Reading a nanobody interface with a YwpF-like protein

The binder covers a surface of a YwpF-like protein from Bacillales that is made mostly of beta strands, along with the start of the chain and neighboring loops. Hydrophobic side chains lie there among acidic and basic ones. The binder is a nanobody of 122 residues, with the loops CDR1, CDR2 and CDR3 set in a framework.

Target sequence, possibly one domain of the protein: MKTFKLLQLEVQGQDLPLEDGVIINQENSRQSWLLEAFLTEDMNAFLTPLLEEQTVVHARAVISFPDNEPAPFELVVRAIKPIGERVSVLFSGKLVARRQQYAEQLLASLLAEDLSEEQLLTQFKTGMRNRPRL

Starting nanobody: QVQLVESGGGLVQAGGSLRLSCAASGRTFDIILMGWFRQAPGKERDIVAAILIRYGTTYYADSVKGRFTISRDNAKNTVYLQMNSLKPEDTAVYYCNAGKEGGGDYELDDSWGQGTQVTVSS

A model of the two together, with the target as the first chain:
């Protein structure tokens, strides 16, 4: 299990007023993650429906350093804890494969299939174009 | 380094209860999360419950929600898992883990406990 500083979080296009946060990679075969966002104000009108409906949302997170490219996630709100006028929000979900990370995962998958060099190259090119689920 | 010690496992009948403990010692000042994981025979280690230390926010796997409660004694750096209404499918080795602030992909040093066996009989 590895942890990282969460610096910015956008959920469904809405920038959250993040004061503090942590992101946890559970390092299991399901590639599951936990994100805690401590917000400077509650966002109950936005967050409560997501929690009650267990809505899968698209999110973008800046991790570890401010200049890092935002990482895309598919998340579900798991808990909302009021702390005075602030709130701690817990999400769980998966990192959506970025272009580079997807390419590495695709290549590893194809290498396990005992393909010829020509088949490997062809299927890699096709896979990068079509982005099949891995 | 952080050392983790689990205790409280055992054999219990279905519908019974157990309380697990995980004591953290050593370099504990940068722990931001403590959690319980379990591994049944032939299965992966999966998260059961976690507590985020700064604000006390808790997480539960859907399979244990409403039956299990995670709690923490801040003075002792100890985390508890109260397991109620136990089912045979809860049978597993239960592991404690601690997540540290500032960790990254450079450090693969996980702070896992040795595990404690929980067996739930019919």
């Amino acid at each position: 299990m590895k942890t990282f500083k969460l610096l910015q979080l956008e959920v469904q296009g809405q920038d959250l007023p993040l004061e503090d946060g942590v992101i946890i990679n559970q390092e299991n075969s399901r590639q599951s993650w936990l994100l805690e966002a401590f917000l400077t104000e509650d966002m109950n009108a936005f967050l409560t429906p997501l929690l009650e409906e267990q809505t899968v949302v698209h999110a973008r997170a800046v991790i570890s350093f401010p200049d890092n490219e935002p990482a895309p996630f598919e998340l579900v709100v798991r808990a909302i804890k009021p702390i005075g006028e602030r709130v701690s929000v817990l999400f769980s979900g998966k990192l959506v494969a970025r272009r580079q990370q997807y390419a590495e995962q695709l290549l590893a998958s194809l290498l396990a299939e005992d393909l010829s060099e020509e088949q490997l190259l062809t299927q890699f090119k096709t896979g990068m174009r079509n982005r099949p689920r891995l | 380094q952080v050392q983790l010690v689990e205790s409280g496992g055992g054999l219990v009948q279905a519908g019974g209860s157990l309380r697990l403990s995980c004591a953290a010692s050593g370099r504990t000042f940068d722990i931001i999360l403590m959690g319980w994981f379990r591994q049944a025979p032939g299965k992966e280690r999966d998260i059961v419950a976690a507590i985020l230390i700064r604000y006390g926010t808790t997480y539960y796997a859907d399979s244990v929600k409403g039956r299990f409660t995670i709690s923490r004694d801040n003075a002792k750096n100890t985390v508890y898992l109260q397991m109620n209404s136990l089912k045979p499918e809860d049978t597993a080795v239960y592991y404690c883990n601690a997540g540290k602030e500032g960790g990254g992909d450079y450090e693969l040093d996980d702070s896992w406990g040795q595990g404690t066996q929980v067996t739930v009989s019919s």

Every structure and binding effect described here is computed, and none is measured. Residues are numbered sequentially along each chain, without an antibody numbering scheme. Each round changes the binder alone and is compared with the best design so far.

Round 1. What happens with Thr57 to Tyr in CDR2 and Gly104 to Tyr in CDR3? Result: The modelled interface deteriorates sharply. In the starting design, Thr57 hydrogen-bonds to target Ser88 and rests against target Leu90, while Gly104 only grazes the target's first strand. The variant has no reliable docked structure. Large rings may crowd these sites, but their effects cannot be separated. Both changes are dropped.

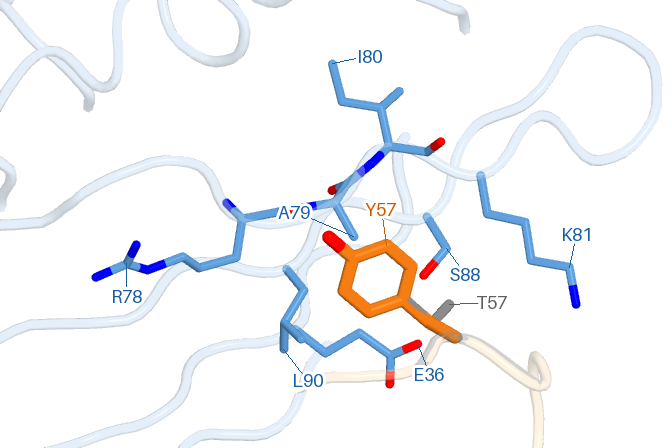
Thr57 to Tyr is overlaid on the earlier pose near target Ser88 and Leu90, with the old side chain gray, the new one orange and target residues blue. Only one of the repeated predictions is pictured each time, with dashes for its possible hydrogen bonds; the text counts only contacts that most of the models share.

Round 2. How does the design respond to Tyr59 to Trp in CDR2 with Asn97 to Leu in CDR3? Result: The pair is computed to be strongly unfavorable. Tyr59 lies against target Leu34, Arg78 and Leu90, and Asn97 scarcely reaches target Met1. After the changes, the binder cannot be placed with confidence. Tryptophan may be too broad for the tyrosine's site, though Leu97 could also be responsible. Neither is kept.

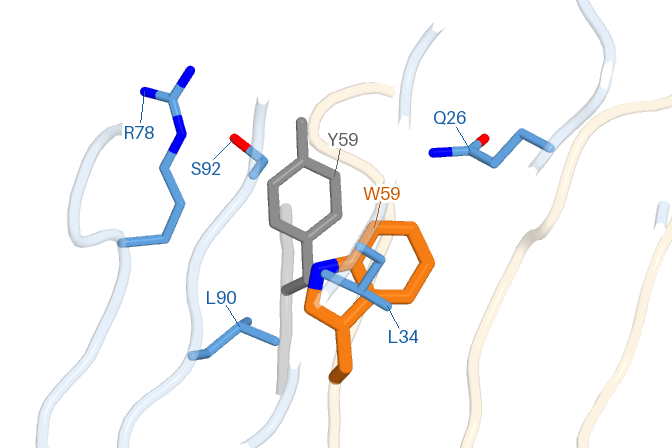
Tyr59 to Trp is shown with target Leu34, Arg78 and Leu90.

Round 3. What follows from Ile32 to Phe in CDR1 and Tyr55 to Val in CDR2? Result: The modelled interface deteriorates greatly. Ile32 sits against target Thr3 and Val22. Tyr55 covers target Phe38, Ile83 and Ser88, and its backbone hydrogen-bonds to target Lys81. No dependable pose remains. Either extra bulk at 32 or lost reach at 55 could account for this, and the starting design stays.

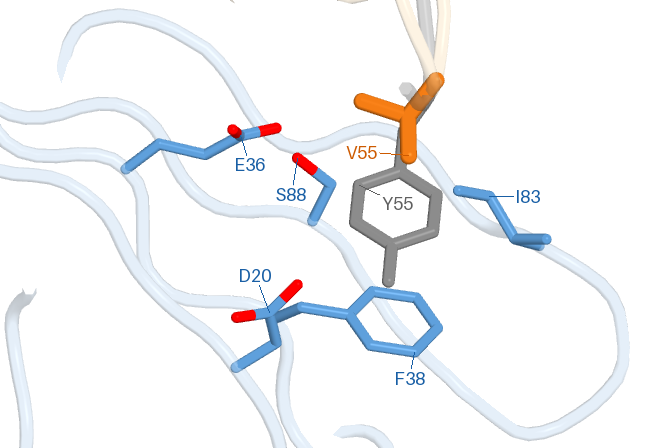
Tyr55 to Val is overlaid on the earlier pose beside target Phe38, Ile83 and Ser88.

Round 4. What about Tyr55 to Glu in CDR2 together with Gly103 to Tyr in CDR3? Result: This is computed to be highly unfavorable. The changes remove the ring lying on target Phe38 and Ile83 and enlarge a glycine whose backbone bonds to that of target Thr3. The variant's position is uncertain. Glutamate would bring negative charge near target Asp20 and Glu36, a plausible but unisolated cause. Both changes are discarded.

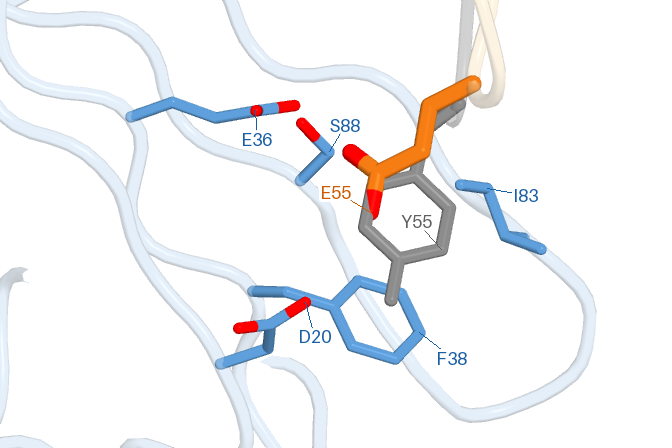
Tyr55 to Glu is overlaid on the earlier pose near target Asp20, Glu36 and Phe38.

Round 5. How do Met34 to Val in CDR1 and Tyr55 to Arg in CDR2 fare? Result: The modelled interface improves. Arg55 preserves the tyrosine's packing on target Phe38, Ile83 and Ser88 and its backbone bond to target Lys81, and adds salt bridges to target Asp20 and Glu36. Arginine can lay its hydrocarbon stem on a nonpolar surface while its tip meets acids. Binder position 34 has no steady contact either way, but this round cannot rule out a contribution from it. Both changes are carried forward.

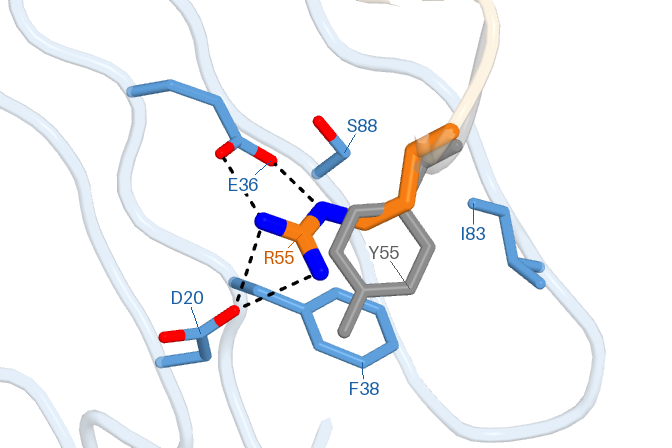
Tyr55 to Arg is shown among target Asp20, Glu36, Phe38, Ile83 and Ser88.

Round 6. What does Tyr59 to Lys in CDR2 do alone? Result: It is computed to be very unfavorable. The ring that packs against target Leu34, Arg78 and Leu90 is gone, and no trustworthy pose emerges. Lysine probably covers the leucines poorly, and it puts a positive charge near the target's arginine. Tyr59 stays.

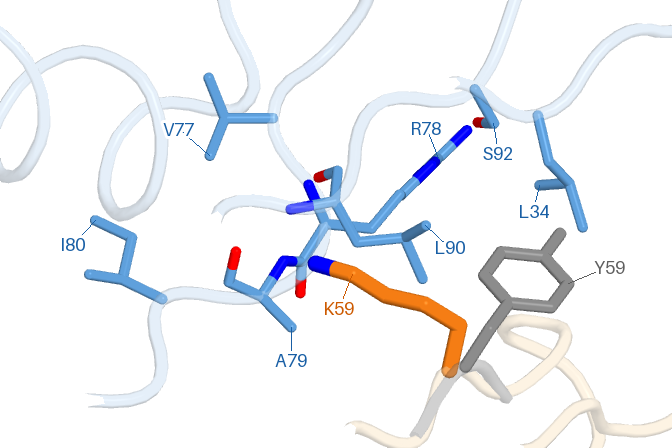
Tyr59 to Lys is overlaid on the earlier pose by target Leu34, Arg78 and Leu90.

Round 7. What is the effect of Leu108 to Pro in CDR3? Result: The change is computed to be favorable. Neither residue touches the target steadily at this stage, so contacts do not explain the gain. Proline restricts the backbone and might help hold the loop in a useful shape. Pro108 joins the best design so far.

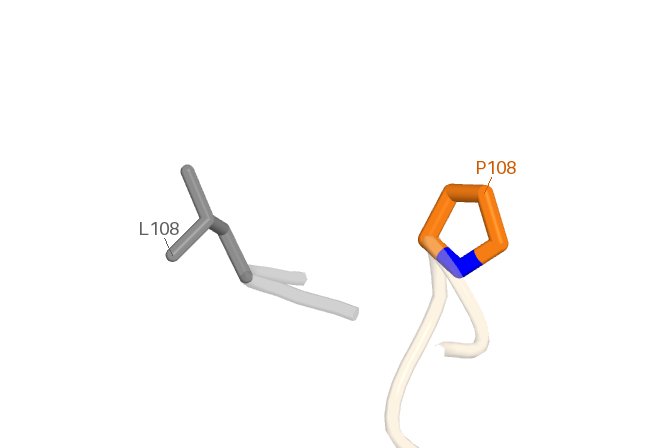
Leu108 to Pro is shown with the old binder overlaid on the new pose and no target residue near enough to draw.

Round 8. How does Gly104 to Ser in CDR3 compare? Result: The modelled interface is about as good as before. In the best design so far, Gly104 forms a backbone hydrogen bond with the backbone of target Thr3, whereas Ser104 has no lasting contact. That bond therefore seems dispensable at this position. Gly104 is retained.

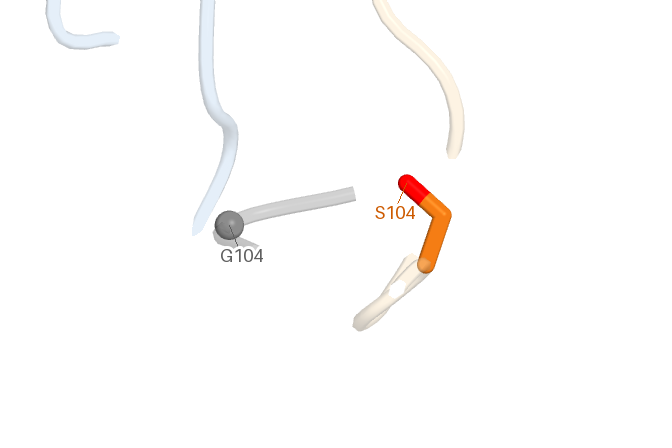
Gly104 to Ser is shown with the old binder overlaid on the new pose and no target residue in drawing range.

Round 9. What happens with Arg55 to Tyr, the starting residue at this CDR2 position? Result: The reversal is computed to be unfavorable. Tyrosine keeps the packing and the backbone bond to target Lys81, but trades the salt bridges with target Asp20 and Glu36 for a hydrogen bond to Asp20. Binder Leu52 gains contact with target Leu90, without making up the difference. Since Val34 remains in the binder, this comparison isolates arginine's advantage, which probably comes from its charge. Arg55 stays.

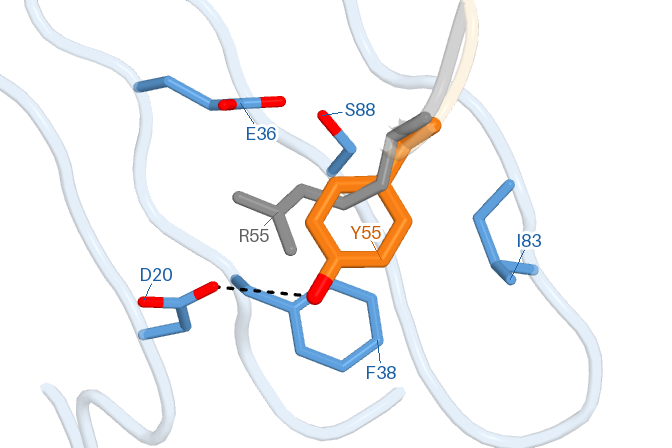
Arg55 to Tyr is shown beside target Asp20, Glu36, Phe38 and Ile83.

Round 10. What comes of Arg55 to Trp in CDR2 with Gly104 to Tyr in CDR3? Result: The modelled interface deteriorates by a wide margin. Trp55 still meets target Phe38, Ile83 and Lys81, but loses the salt bridges and the packing on target Ser88. Tyr104 gives up the backbone bond to target Thr3, while binder Asn97 picks up contact with target Met1. The lost charge pairing probably matters, though Tyr104 may share the cost. Neither change is adopted.

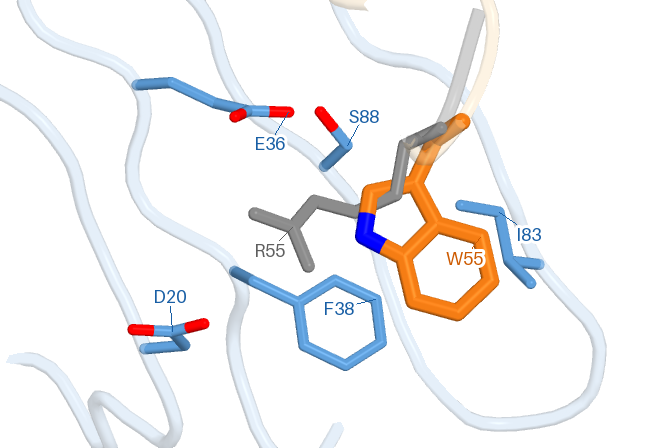
Arg55 to Trp is shown with target Asp20, Glu36, Phe38, Ile83 and Ser88.

Round 11. Does Ile32 to Leu in CDR1 make a difference? Result: It is computed to be unfavorable. Isoleucine fits against target Thr3 and Val22, which leucine only brushes. The two have the same composition, so shape is the likely reason: isoleucine branches closer to the backbone. Ile32 remains.

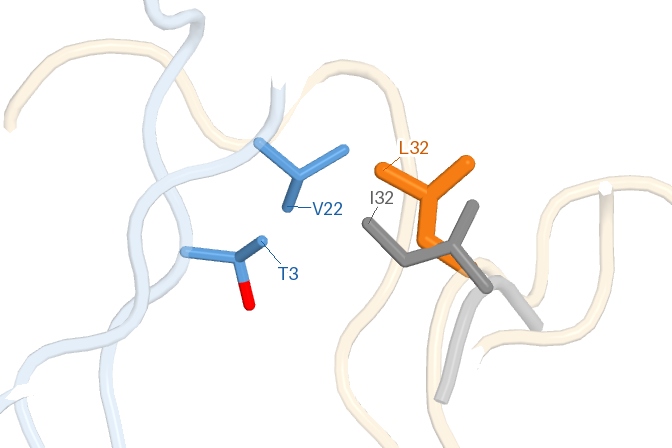
Ile32 to Leu is shown next to target Thr3 and Val22.

Round 12. How does Arg55 to Phe in CDR2 perform? Result: The modelled interface deteriorates. Phenylalanine keeps contact with target Phe38 and Ile83 and the backbone bond to target Lys81, but leaves target Ser88 and cannot form salt bridges. Elsewhere, binder Thr57 gains a hydrogen bond to target Glu36, and binder Asp105 meets target Phe4. As with tyrosine, a ring appears to supply only part of what arginine offers. The change is set aside.

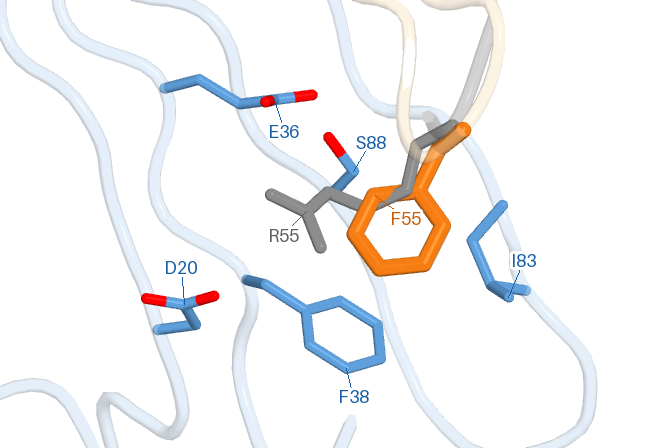
Arg55 to Phe is shown among target Asp20, Glu36, Phe38 and Ile83.

Round 13. What does Asp110 to Gly in CDR3 bring? Result: The substitution is computed to be unfavorable. Asp110 lies near the like charge of target Glu27, and Gly110 has no steady contact. Removing a repulsion would be expected to help, so these contacts do not account for the outcome. Glycine may loosen the loop. Asp110 is kept.

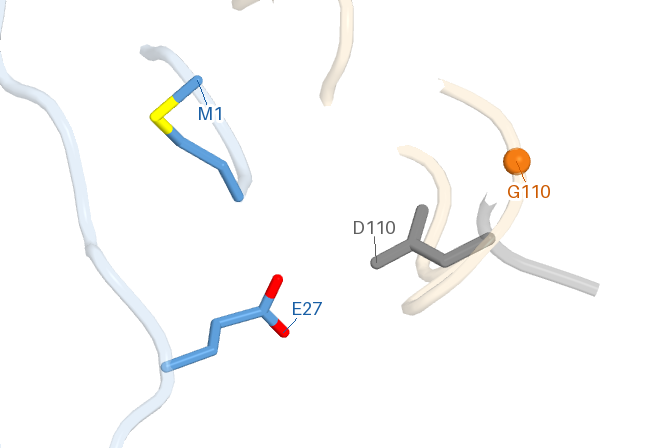
Asp110 to Gly is shown near target Met1 and Glu27.

Round 14. What about Arg55 to Val and Thr57 to Ile, both in CDR2? Result: The modelled interface deteriorates severely, and the binder finds no convincing placement. Valine lacks the length and charge with which Arg55 engages target Asp20 and Glu36. Isoleucine lacks the hydroxyl that lets Thr57 bond to target Ser88. Either loss could matter, and both changes are dropped.

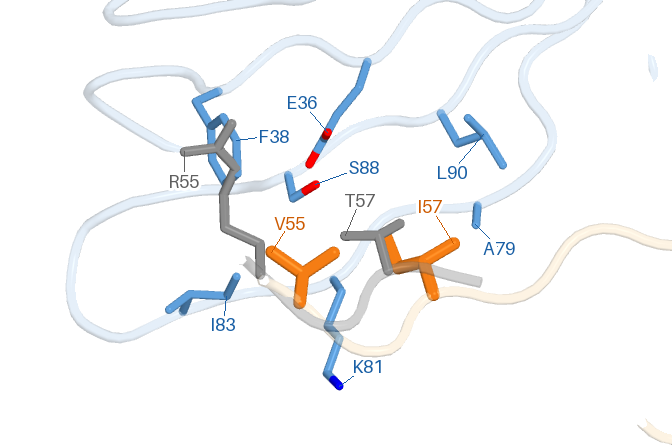
Arg55 to Val and Thr57 to Ile are shown with target Glu36, Phe38, Ser88 and Leu90.

Round 15. How do Leu33 to Phe in CDR1 and Tyr59 to Lys in CDR2 behave together? Result: They are computed to be strongly unfavorable. Beforehand, Leu33 rests on target Met1 and Ile24, and Tyr59 on target Leu34, Arg78 and Leu90. Afterward, the pose is unreliable. Lys59 does this alone in round 6, so little can be learned about Phe33. Neither is retained.

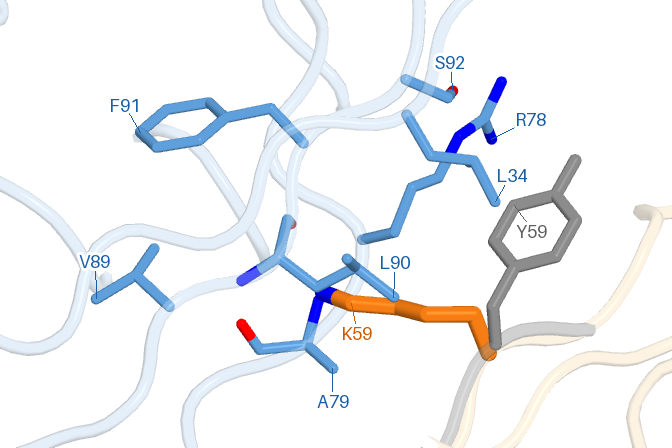
Tyr59 to Lys is overlaid on the earlier pose near target Leu34, Arg78 and Leu90.

Round 16. What follows from Leu33 to Val in CDR1 and Gly99 to Ser in CDR3? Result: The modelled interface improves greatly. Val33 keeps the leucine's contacts with target Met1 and Ile24. Where Gly99 hardly reaches the target, Ser99 packs against Met1 and hydrogen-bonds to the backbones of Met1 and Thr3 and to the Thr3 side chain. Binder Glu44, Leu52 and Asn97 gain packing on target Asn28, Ile24 and Met1 respectively, while binder Lys100 loses its backbone bond to Thr3. A small hydroxyl may anchor the loop, and the shorter valine may allow a closer approach, but neither is tested alone. Both are carried forward.

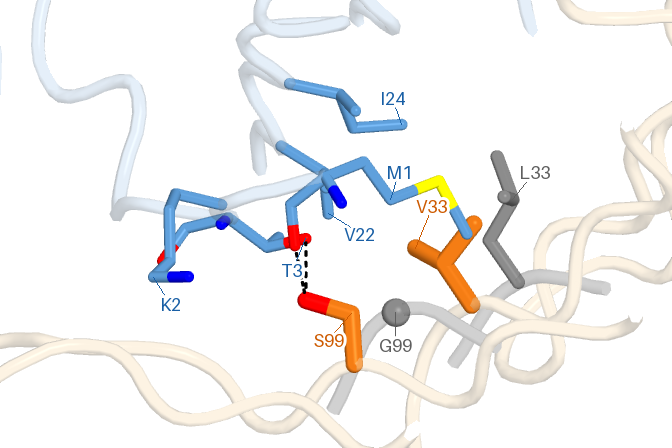
Leu33 to Val and Gly99 to Ser are shown with target Met1, Thr3 and Ile24.

Round 17. What is the effect of Arg54 to Val in CDR2? Result: It is computed to be unfavorable. The salt bridge to target Asp20 disappears, and valine makes no steady contact in its place. Binder Arg55 gains packing on target Glu36 but leaves target Ser88, and binder Glu101 loses a salt bridge to target Lys5. This acidic patch seems to suit a second positive side chain, and Arg54 stays.

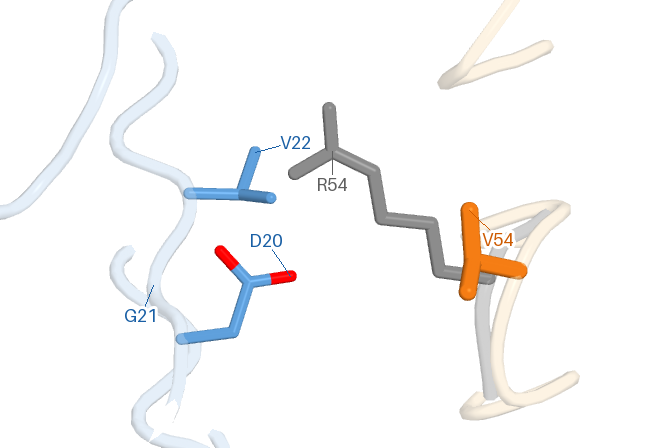
Arg54 to Val is shown beside target Asp20, Gly21 and Val22.

Round 18. How does Gly103 to Glu in CDR3 fare? Result: The change is computed to be roughly neutral. Gly103 just skims target Lys5, and Glu103 forms no stable contact despite its opposite charge. A nearby lysine does not guarantee a salt bridge. Gly103 is left in place.

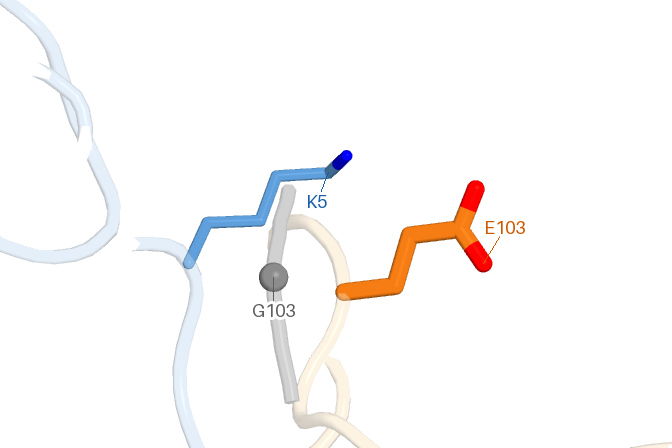
Gly103 to Glu is shown near target Lys5.

The best design overall comes from round 16 and carries Leu33 to Val, Met34 to Val, Tyr55 to Arg, Gly99 to Ser and Leu108 to Pro. Its modelled interface is confidently placed and greatly improved over the start.

Final nanobody: QVQLVESGGGLVQAGGSLRLSCAASGRTFDIIVVGWFRQAPGKERDIVAAILIRRGTTYYADSVKGRFTISRDNAKNTVYLQMNSLKPEDTAVYYCNASKEGGGDYEPDDSWGQGTQVTVSS

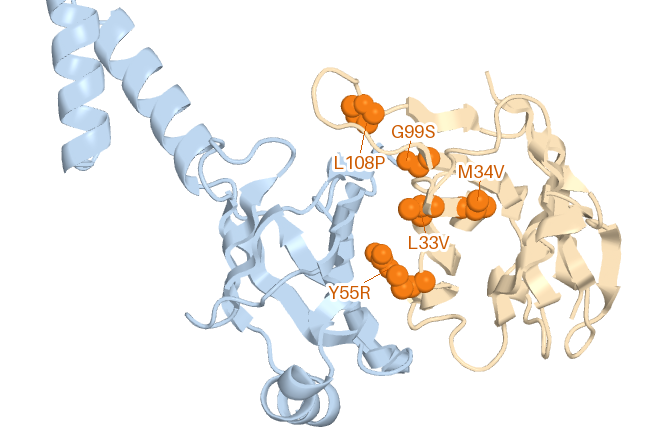
The final complex has the target in pale blue, the binder in pale orange and the side chains that differ from the start as orange spheres.

What does this target want from a binder? In CDR2, the predictions favor arginines at 54 and 55 facing target Asp20, with Arg55 also reaching target Glu36 and lying across Phe38 and Ile83. They favor keeping Tyr59 on target Leu34 and Leu90. Thr57 supplies a hydroxyl for target Ser88, although it is never changed alone.

At the start of the target chain, they favor compact side chains: Ile32 against target Thr3, and the pairing of Val33 with Ser99 around target Met1. Pro108 and Asp110 are also preferred, and both contact target Lys2 in the final model. Untested framework contacts complete the site, including salt bridges from binder Glu44 and Asp46 to target Arg30.

The predictions weigh against uncharged replacements at binder positions 54 and 55, lysine at 59, leucine at 32 and glycine at 110. Glutamate at 55 and new aromatic rings in the loops also warrant caution, though most of that evidence comes from paired changes.